The target is a 3CxxC-type domain-containing protein from the Colletotrichum acutatum species complex.

Target sequence: MAKRNSFNRSTGKKTSFTFPLLHAKVANAVNDHVIVVWVSIKTTQEPNNTHPTSVVGKFTCDNDACPNKTWTSGNVALQIQGYPGGGYNAVVYNQQCRVCKRLGIFSLNEDTYVDRIAYRLKKWAGVAMERPVYEKKGTPPHKKELCEGCKKGRCRAGFGDLNLY

Starting nanobody, numbered sequentially along the chain: QVQLQESGGGLVQPGGSLRLSCAASGFTFGDYPMSWVRQAPGEGREWVSTITSSGGDTYYADSVEGRFTIARDNVKNTLYLLMDSLKSDDTAVYYCARTRERGGLFAVLYWGQGTQVTVSS

This is the structural model for those sequences.
């Protein structure tokens, strides 16, 4: 199990997550259009592209007595980074329970993760594709103070507009 | 018409070596970066290696670095993959691909037909 710079040793909870095992699905989703390769977040290379966006996920508070035991967010911060040579990685940021302020136990919606990353990689590569149809909706406010991505400046939800892609 | 024809695949024992070739025609070979990509049964495509149009830079997946060597001959319009120290995990269909670099990524313009590599004792 790889160690992360985002690990909070005092609580044993991660402030962010990576999903390198989902790379095969991302590669399939870009299909025949783009050659993509996963790059470790510990790389010393500087990224040549970045794109903050969001995914869907479910969080569980680890306090058994918590009245806000679980919550689902459509605004989980996702930072996609591109690297020279056809590389990318993606970091998903944890959220705190609104009651207990503890970092959540995270369950990713894999389909949204794969879809958002594949779309971005194809767009960066200049592959012709249909623009996603996305209607702006009144979604619940994103709570910046509870979002680890906002604390690191890696979250577009903190700027008032949601860009799901 | 554009053609990419892979050859040199086959059955080899672990620890063995193979040389794959990809003969290119129907386009100006030296103008394009070229890649090798492989696909094992039941898995998605896995990038293996890329070489720039001039051959000045080469890139390798972590799983093959130090064992595989990509090369090109722009006079003979041929791409190569020299594979040493083969493992069972290297079993796959190997495709060459004509690419174009855009936005730091390699968009695929054309795929070859593939050649089977099987590493088995």
């Amino acid at each position: 199990m790889a160690k992360r710079n985002s690990f909070n040793r005092s609580t044993g909870k991660k402030t962010s997550f990576t999903f390198p095992l989902l790379h095969a699905k991302v590669a399939n989703a870009v299909n025949d259009h783009v050659i993509v390769v996963w790059v470790s977040i510990k790389t010393t290379q500087e990224p040549n592209n970045t794109h903050p966006t969001s995914v869907v996920g479910k969080f569980t508070c680890d306090n058994d007595a918590c009245p806000n035991k679980t919550w689902t967010s459509g605004n989980v911060a996702l930072q996609i980074q591109g690297y020279p040579g056809g590389g990318y990685n993606a970091v998903v940021y944890n959220q705190q329970c609104r009651v207990c302020k503890r970092l959540g136990i995270f369950s990713l919606n894999e389909d949204t993760y794969v879809d958002r990353i594949a779309y971005r990689l194809k767009k960066w590569a200049g592959v012709a594709m249909e623009r996603p149809v996305y209607e702006k909706k009144g979604t619940p406010p994103h709570k910046k103070e509870l979002c680890e991505g906002c604390k690191k400046g890696r979250c577009r939800a903190g700027f008032g507009d949601l860009n799901l892609y | 018409q554009v053609q990419l024809q892979e050859s040199g695949g086959g059955l080899v024992q672990p620890g063995g070596s193979l040389r794959l070739s990809c003969a290119a025609s129907g386009f100006t070979f030296g103008d394009y970066p070229m890649s090798w990509v492989r696909q094992a049964p039941g898995e998605g495509r896995e990038w293996v290696s890329t070489i720039t149009s001039s051959g000045g830079d080469t890139y390798y997946a972590d799983s093959v670095e130090g064992r595989f060597t990509i090369a090109r001959d722009n006079v003979k319009n041929t791409l190569y993959l020299l594979m040493d120290s083969l493992k069972s995990d290297d079993t796959a269909v190997y495709y060459c691909a004509r690419t174009r670099e855009r936005g730091g990524l390699f968009a695929v313009l054309y795929w070859g037909q593939g050649t089977q590599v099987t590493v088995s004792s």

Every structure and binding outcome here comes from computation, not from experiment.

Step 1. Is complex formation with the target predicted to be favoured or disfavoured by R102→K together with L105→F, both in the binder's CDR3 loop?

Prediction: Favoured, and the double mutant becomes the running best. Binder L105 rests against target V34, G86, L121, W124 and A125. F105 keeps these neighbours and also reaches V36, G82 and G87, which suggests that the larger ring fills a mostly nonpolar pocket more completely. Binder K102 retains the arginine's contact with target A125 and adds G126, while binder G104 gains a backbone hydrogen bond with target G85. Because the mutations arrive together, neither can take the credit alone.

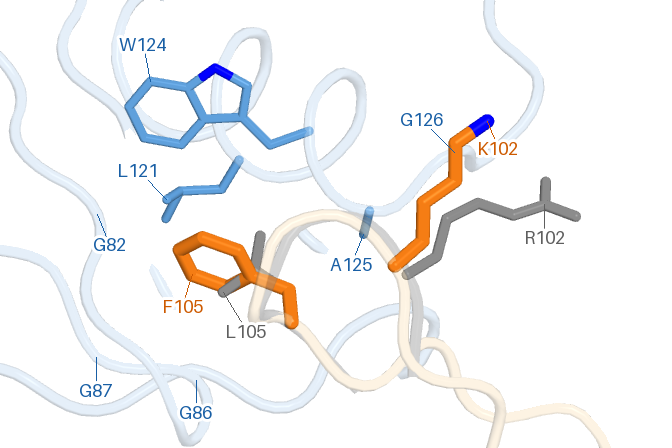
R102→K and L105→F near target G82, L121, W124, A125 and G126, with old side chains in gray, new ones in orange and target residues in blue. Throughout, dashed lines are the polar contacts of just the one model drawn; the text follows the consensus of the predictions, so the two can differ.

Step 2. Is F106→W, in CDR3, expected to compromise binding relative to the running best?

Prediction: Yes, severely, so F106 stays. Binder F106 forms a backbone hydrogen bond with target I35 and lies against target G85. Tryptophan preserves both and adds packing against I35, so the contacts do not explain the loss. Its larger ring may be hard to accommodate here.

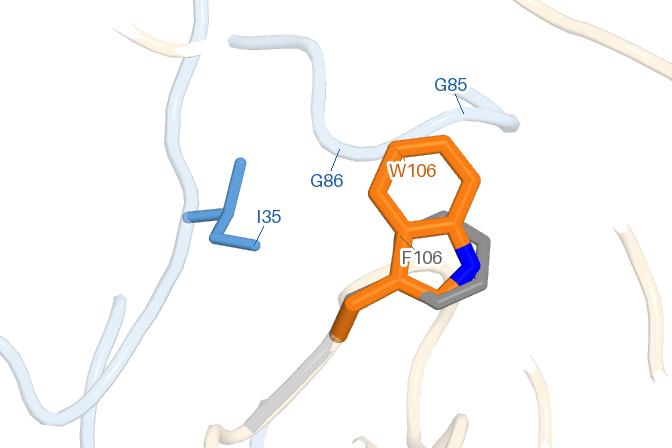
F106→W beside target I35, G85 and G86.

Step 3. What does G104→Q, in CDR3, do to predicted affinity for the target?

Prediction: It lowers it sharply, and the mutation is dropped. The backbone of binder G104 hydrogen bonds to the backbones of target G85 and G86, whereas the glutamine variant has no reliable modelled placement. Glycine's small size and conformational freedom probably allow the two loops to approach so closely.

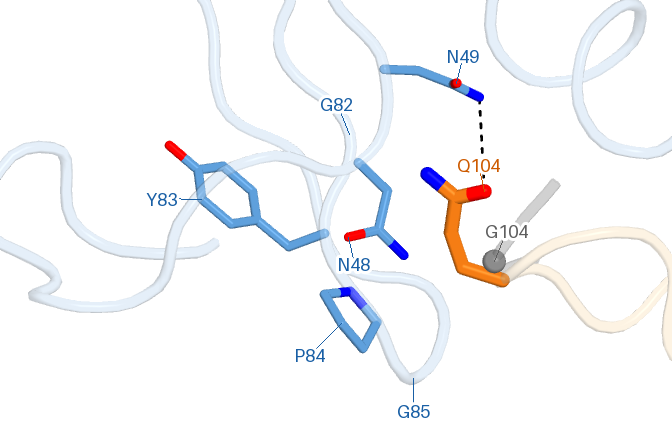
G104→Q near target N48, N49 and G82 through G85.

Step 4. Hypothetically, would Y59→K, in CDR2, make this binder worse or better at binding the target?

Prediction: Worse, so Y59 is kept. In the running best, binder Y59 has no persistent target contact, and lysine only grazes target P84. Elsewhere, binder V108 loses its packing against target H33. Trading an aromatic ring for a flexible, charged chain may shift how the binder sits, though the local contacts give no clear cause.

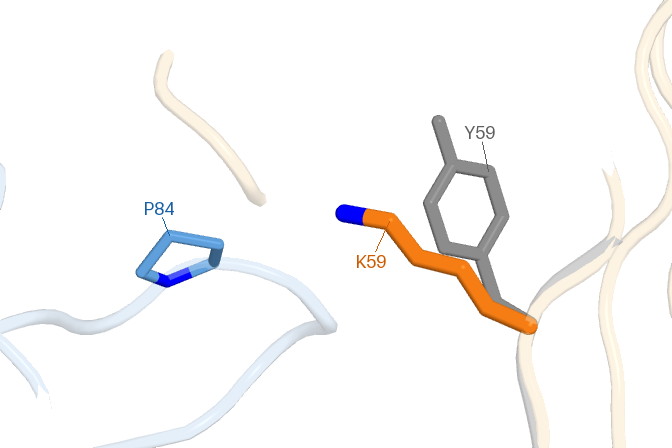
Y59→K near target P84, with the old binder superimposed on the new pose.

Step 5. Do the CDR3 mutations F105→I and F106→D together favour or disfavour the modelled complex?

Prediction: They strongly disfavour it, and both phenylalanines remain. Binder F105 fills the pocket around target V34, L121 and W124, and binder F106 lies along target I35 and G85. With both replaced, no dependable bound arrangement emerges. Isoleucine may underfill the pocket and aspartate may bury a charge, but this step cannot separate their effects.

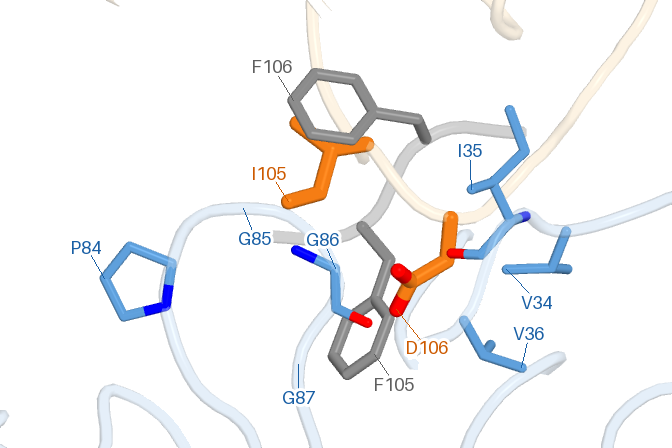
F105→I and F106→D, overlaid on the earlier design's pose, near target V34 through V36 and P84 through G87.

Step 6. Does F106→V compromise predicted binding relative to the running best?

Prediction: Yes, by a wide margin, and the running best stands. The valine variant cannot be placed with confidence, leaving the contacts with target I35 and G85 in doubt. Valine is nonpolar but short and branched. Taken with tryptophan, it suggests that this position needs a particular size and shape as well as hydrophobicity.

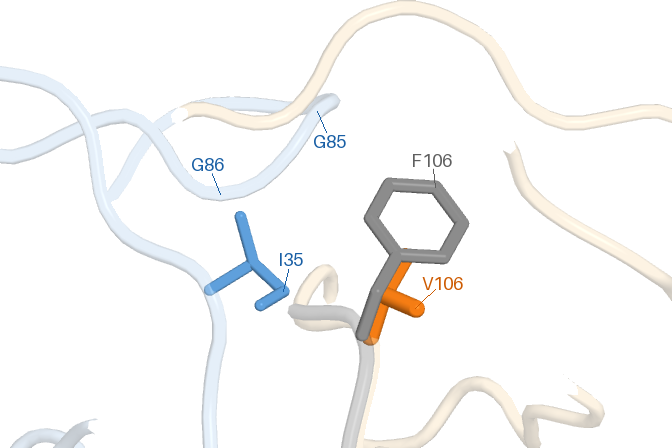
F106→V beside target I35, G85 and G86.

Step 7. What happens to computed affinity with G104→V?

Prediction: It falls steeply, so G104 is retained. Where glycine bonds to the backbone of target G85 and G86, valine yields no trustworthy pose. A nonpolar replacement thus fares poorly just as polar glutamine does, pointing to limited room or backbone geometry as the likely constraint.

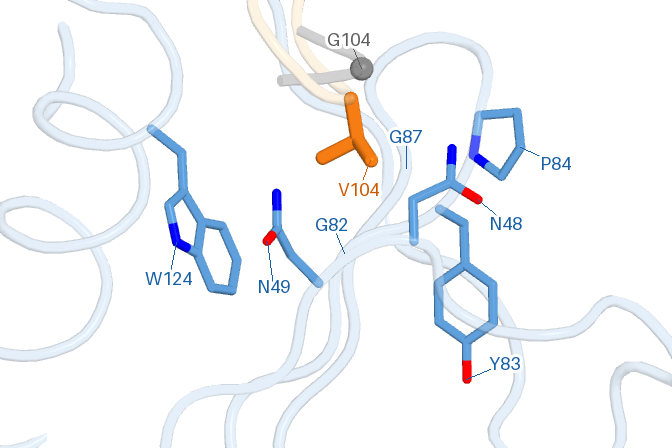
G104→V among target N48, N49, G82, Y83, P84, G87 and W124.

Step 8. Would V108→H, in CDR3, be expected to make binding worse or better?

Prediction: Much worse, and it is not carried forward. Binder V108 pairs its backbone with that of target H33 and nestles against target H33 and I35. With histidine, the binder's position becomes uncertain. A larger, more polar ring plausibly fits poorly where a compact nonpolar group meets I35.

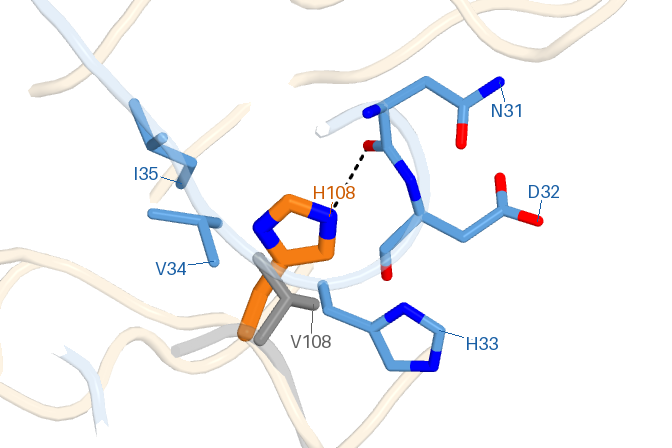
V108→H alongside target N31 through I35.

Step 9. Is complex formation computed to be favoured or disfavoured by G103→Q, in CDR3?

Prediction: Favoured, so Q103 joins the running best. Binder G103 only brushes target N48, N49 and W124. Q103 hydrogen bonds through its backbone to N48 and N49, and through its side chain to N49. Amides can both donate and accept hydrogen bonds, which probably makes glutamine a good partner for this asparagine patch.

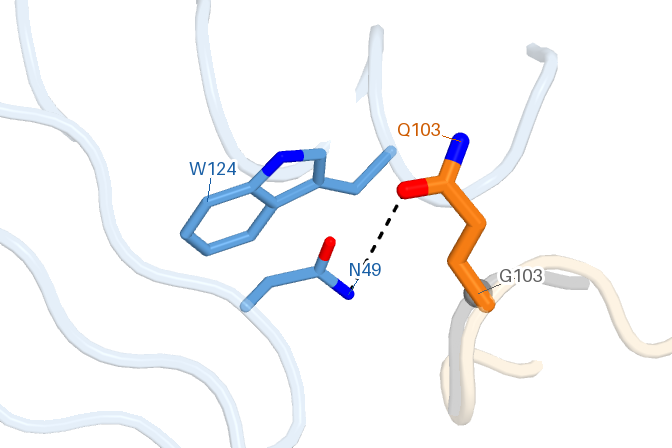
G103→Q beside target N49 and W124.

Step 10. Is F106→D, taken alone, predicted to compromise binding relative to the running best?

Prediction: Yes, heavily, and F106 again stays. Phenylalanine sits along target I35 and G85, but the aspartate variant finds no convincing fit even with binder F105 intact. The likely costs are losing the ring and stripping water from a carboxylate that has no positive partner in those target residues.

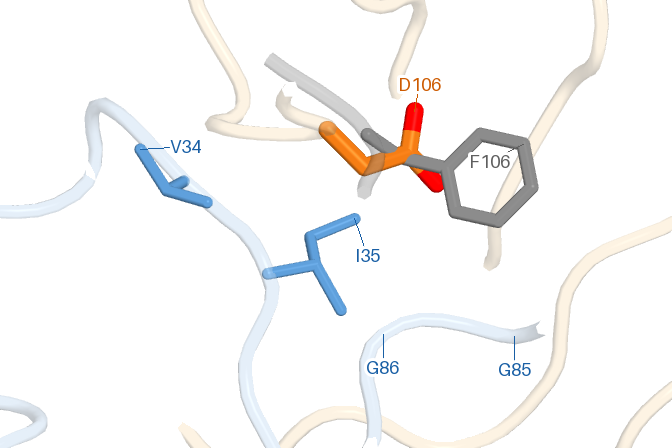
F106→D, overlaid on the earlier design's pose, near target V34, I35, G85 and G86.

Step 11. What does F105→Y do to modelled affinity for the target?

Prediction: It lowers it greatly, so F105 is kept. Binder F105 is enclosed by target V34, V36, G82, G86, G87, L121, W124 and A125. Tyrosine adds only a hydroxyl, yet leaves the complex poorly defined. The pocket probably lacks either the space or a suitable hydrogen bonding partner for that group.

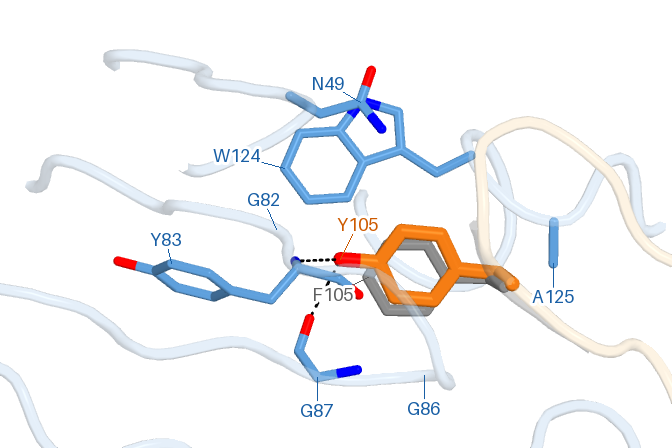
F105→Y among target N49, G82, Y83, G86, G87, W124 and A125.

Step 12. Hypothetically, would D57→T, in CDR2, make the nanobody a worse or a better binder?

Prediction: Better, and T57 enters the running best. Neither aspartate nor threonine makes lasting contact with the target, although nearby binder Y59 now leans against target P84. The benefit appears indirect, perhaps from removing a negative charge or settling CDR2, and the contacts do not establish which.

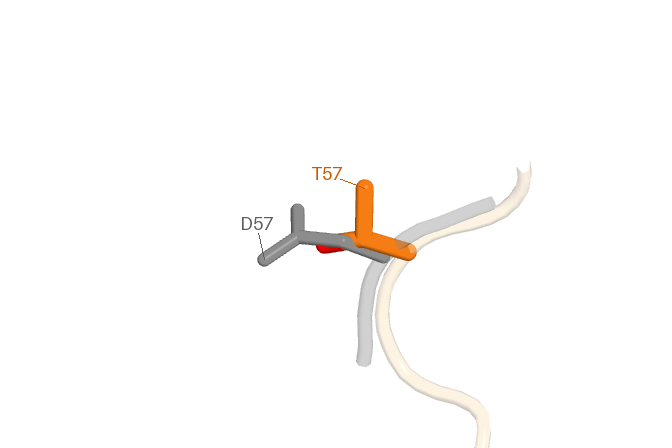
D57→T, with no target residue close enough to be drawn.

Step 13. Is the predicted complex favoured or disfavoured by G104→F combined with V108→Y?

Prediction: Strongly disfavoured, and neither mutation is adopted. Binder G104 bonds to the backbone of target G85 and G86, and binder V108 to that of target H33. With aromatic rings at both positions, the binder has no well-supported placement. Crowding at either site would fit the earlier single mutations, but the blame cannot be apportioned.

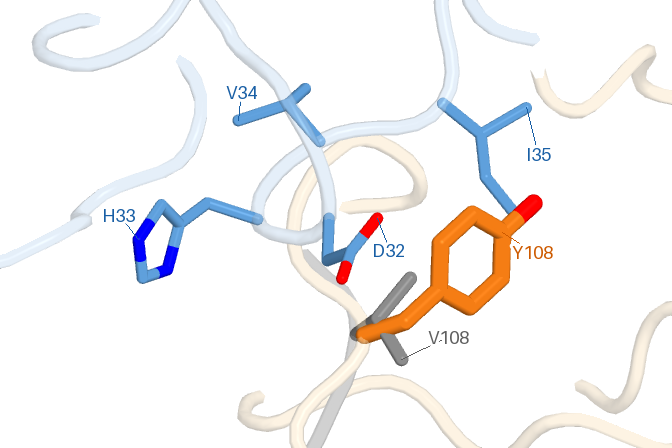
V108→Y, overlaid on the earlier design's pose, alongside target D32 through I35.

Step 14. Do Q103→G and A107→N, both in CDR3, compromise expected binding relative to the running best?

Prediction: Yes, badly, so Q103 and A107 remain. In the running best, binder Q103 hydrogen bonds through its backbone to target N49 and touches N49 and W124. Binder A107 just skims target H33, V34, A125 and V127. The double mutant gives no reliable pose. Earlier designs with G103 do form a defined modelled complex, which casts suspicion on asparagine in a mostly nonpolar space, but A107→N is not tested alone.

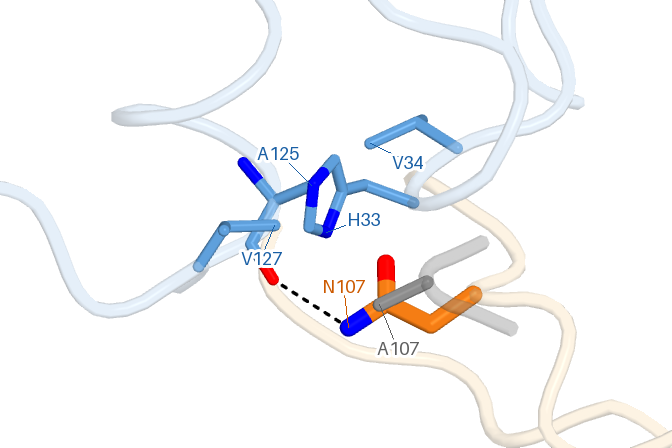
A107→N near target H33, V34, A125 and V127.

Step 15. What does K102→T, in CDR3, do to predicted affinity?

Prediction: It lowers it, and K102 stays. Threonine keeps the lysine's contact with target A125 and adds a hydrogen bond to that residue's backbone. Elsewhere, binder V37 gains contact with target I35, while binder F105 loses contact with target V36. The new bond may come at the price of seating F105 less well.

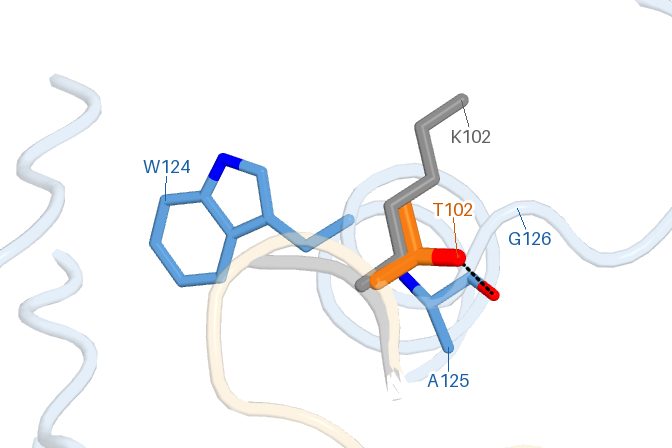
K102→T beside target W124, A125 and G126.

The overall best design carries D57→T, R102→K, G103→Q and L105→F, and is predicted to bind far better than the start, with a confidently modelled interface.

Its sequence is: QVQLQESGGGLVQPGGSLRLSCAASGFTFGDYPMSWVRQAPGEGREWVSTITSSGGTTYYADSVEGRFTIARDNVKNTLYLLMDSLKSDDTAVYYCARTREKQGFFAVLYWGQGTQVTVSS

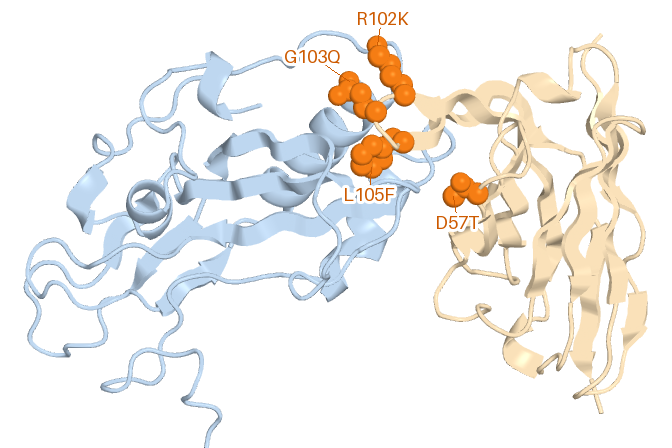
The whole final complex, with the target in pale blue, the binder in pale orange and side chains that differ from the start as orange spheres.

Against this target, the predictions favour a CDR3 that combines backbone hydrogen bonds with closely fitted side chains. Binder position 105 does best with phenylalanine in the pocket lined by target V34, V36, L121 and W124. Around it, they favour glycine at 104 against target G85 and G86, phenylalanine at 106 along target I35, compact valine at 108 by target H33, and glutamine at 103 by target N49. Lysine is preferred to threonine at 102, and a small residue at 107 seems prudent.

Outside CDR3, the predictions favour binder T57 and Y59. The binder's framework adds contacts that no step tests: R45 forms a salt bridge with target D32, W111 hydrogen bonds to that residue's backbone, and W47 covers target I35 and V37. The predictions argue against adding a side chain at 104, a hydroxyl at 105 or a bulky ring at 108, and against a larger, smaller or acidic replacement at 106.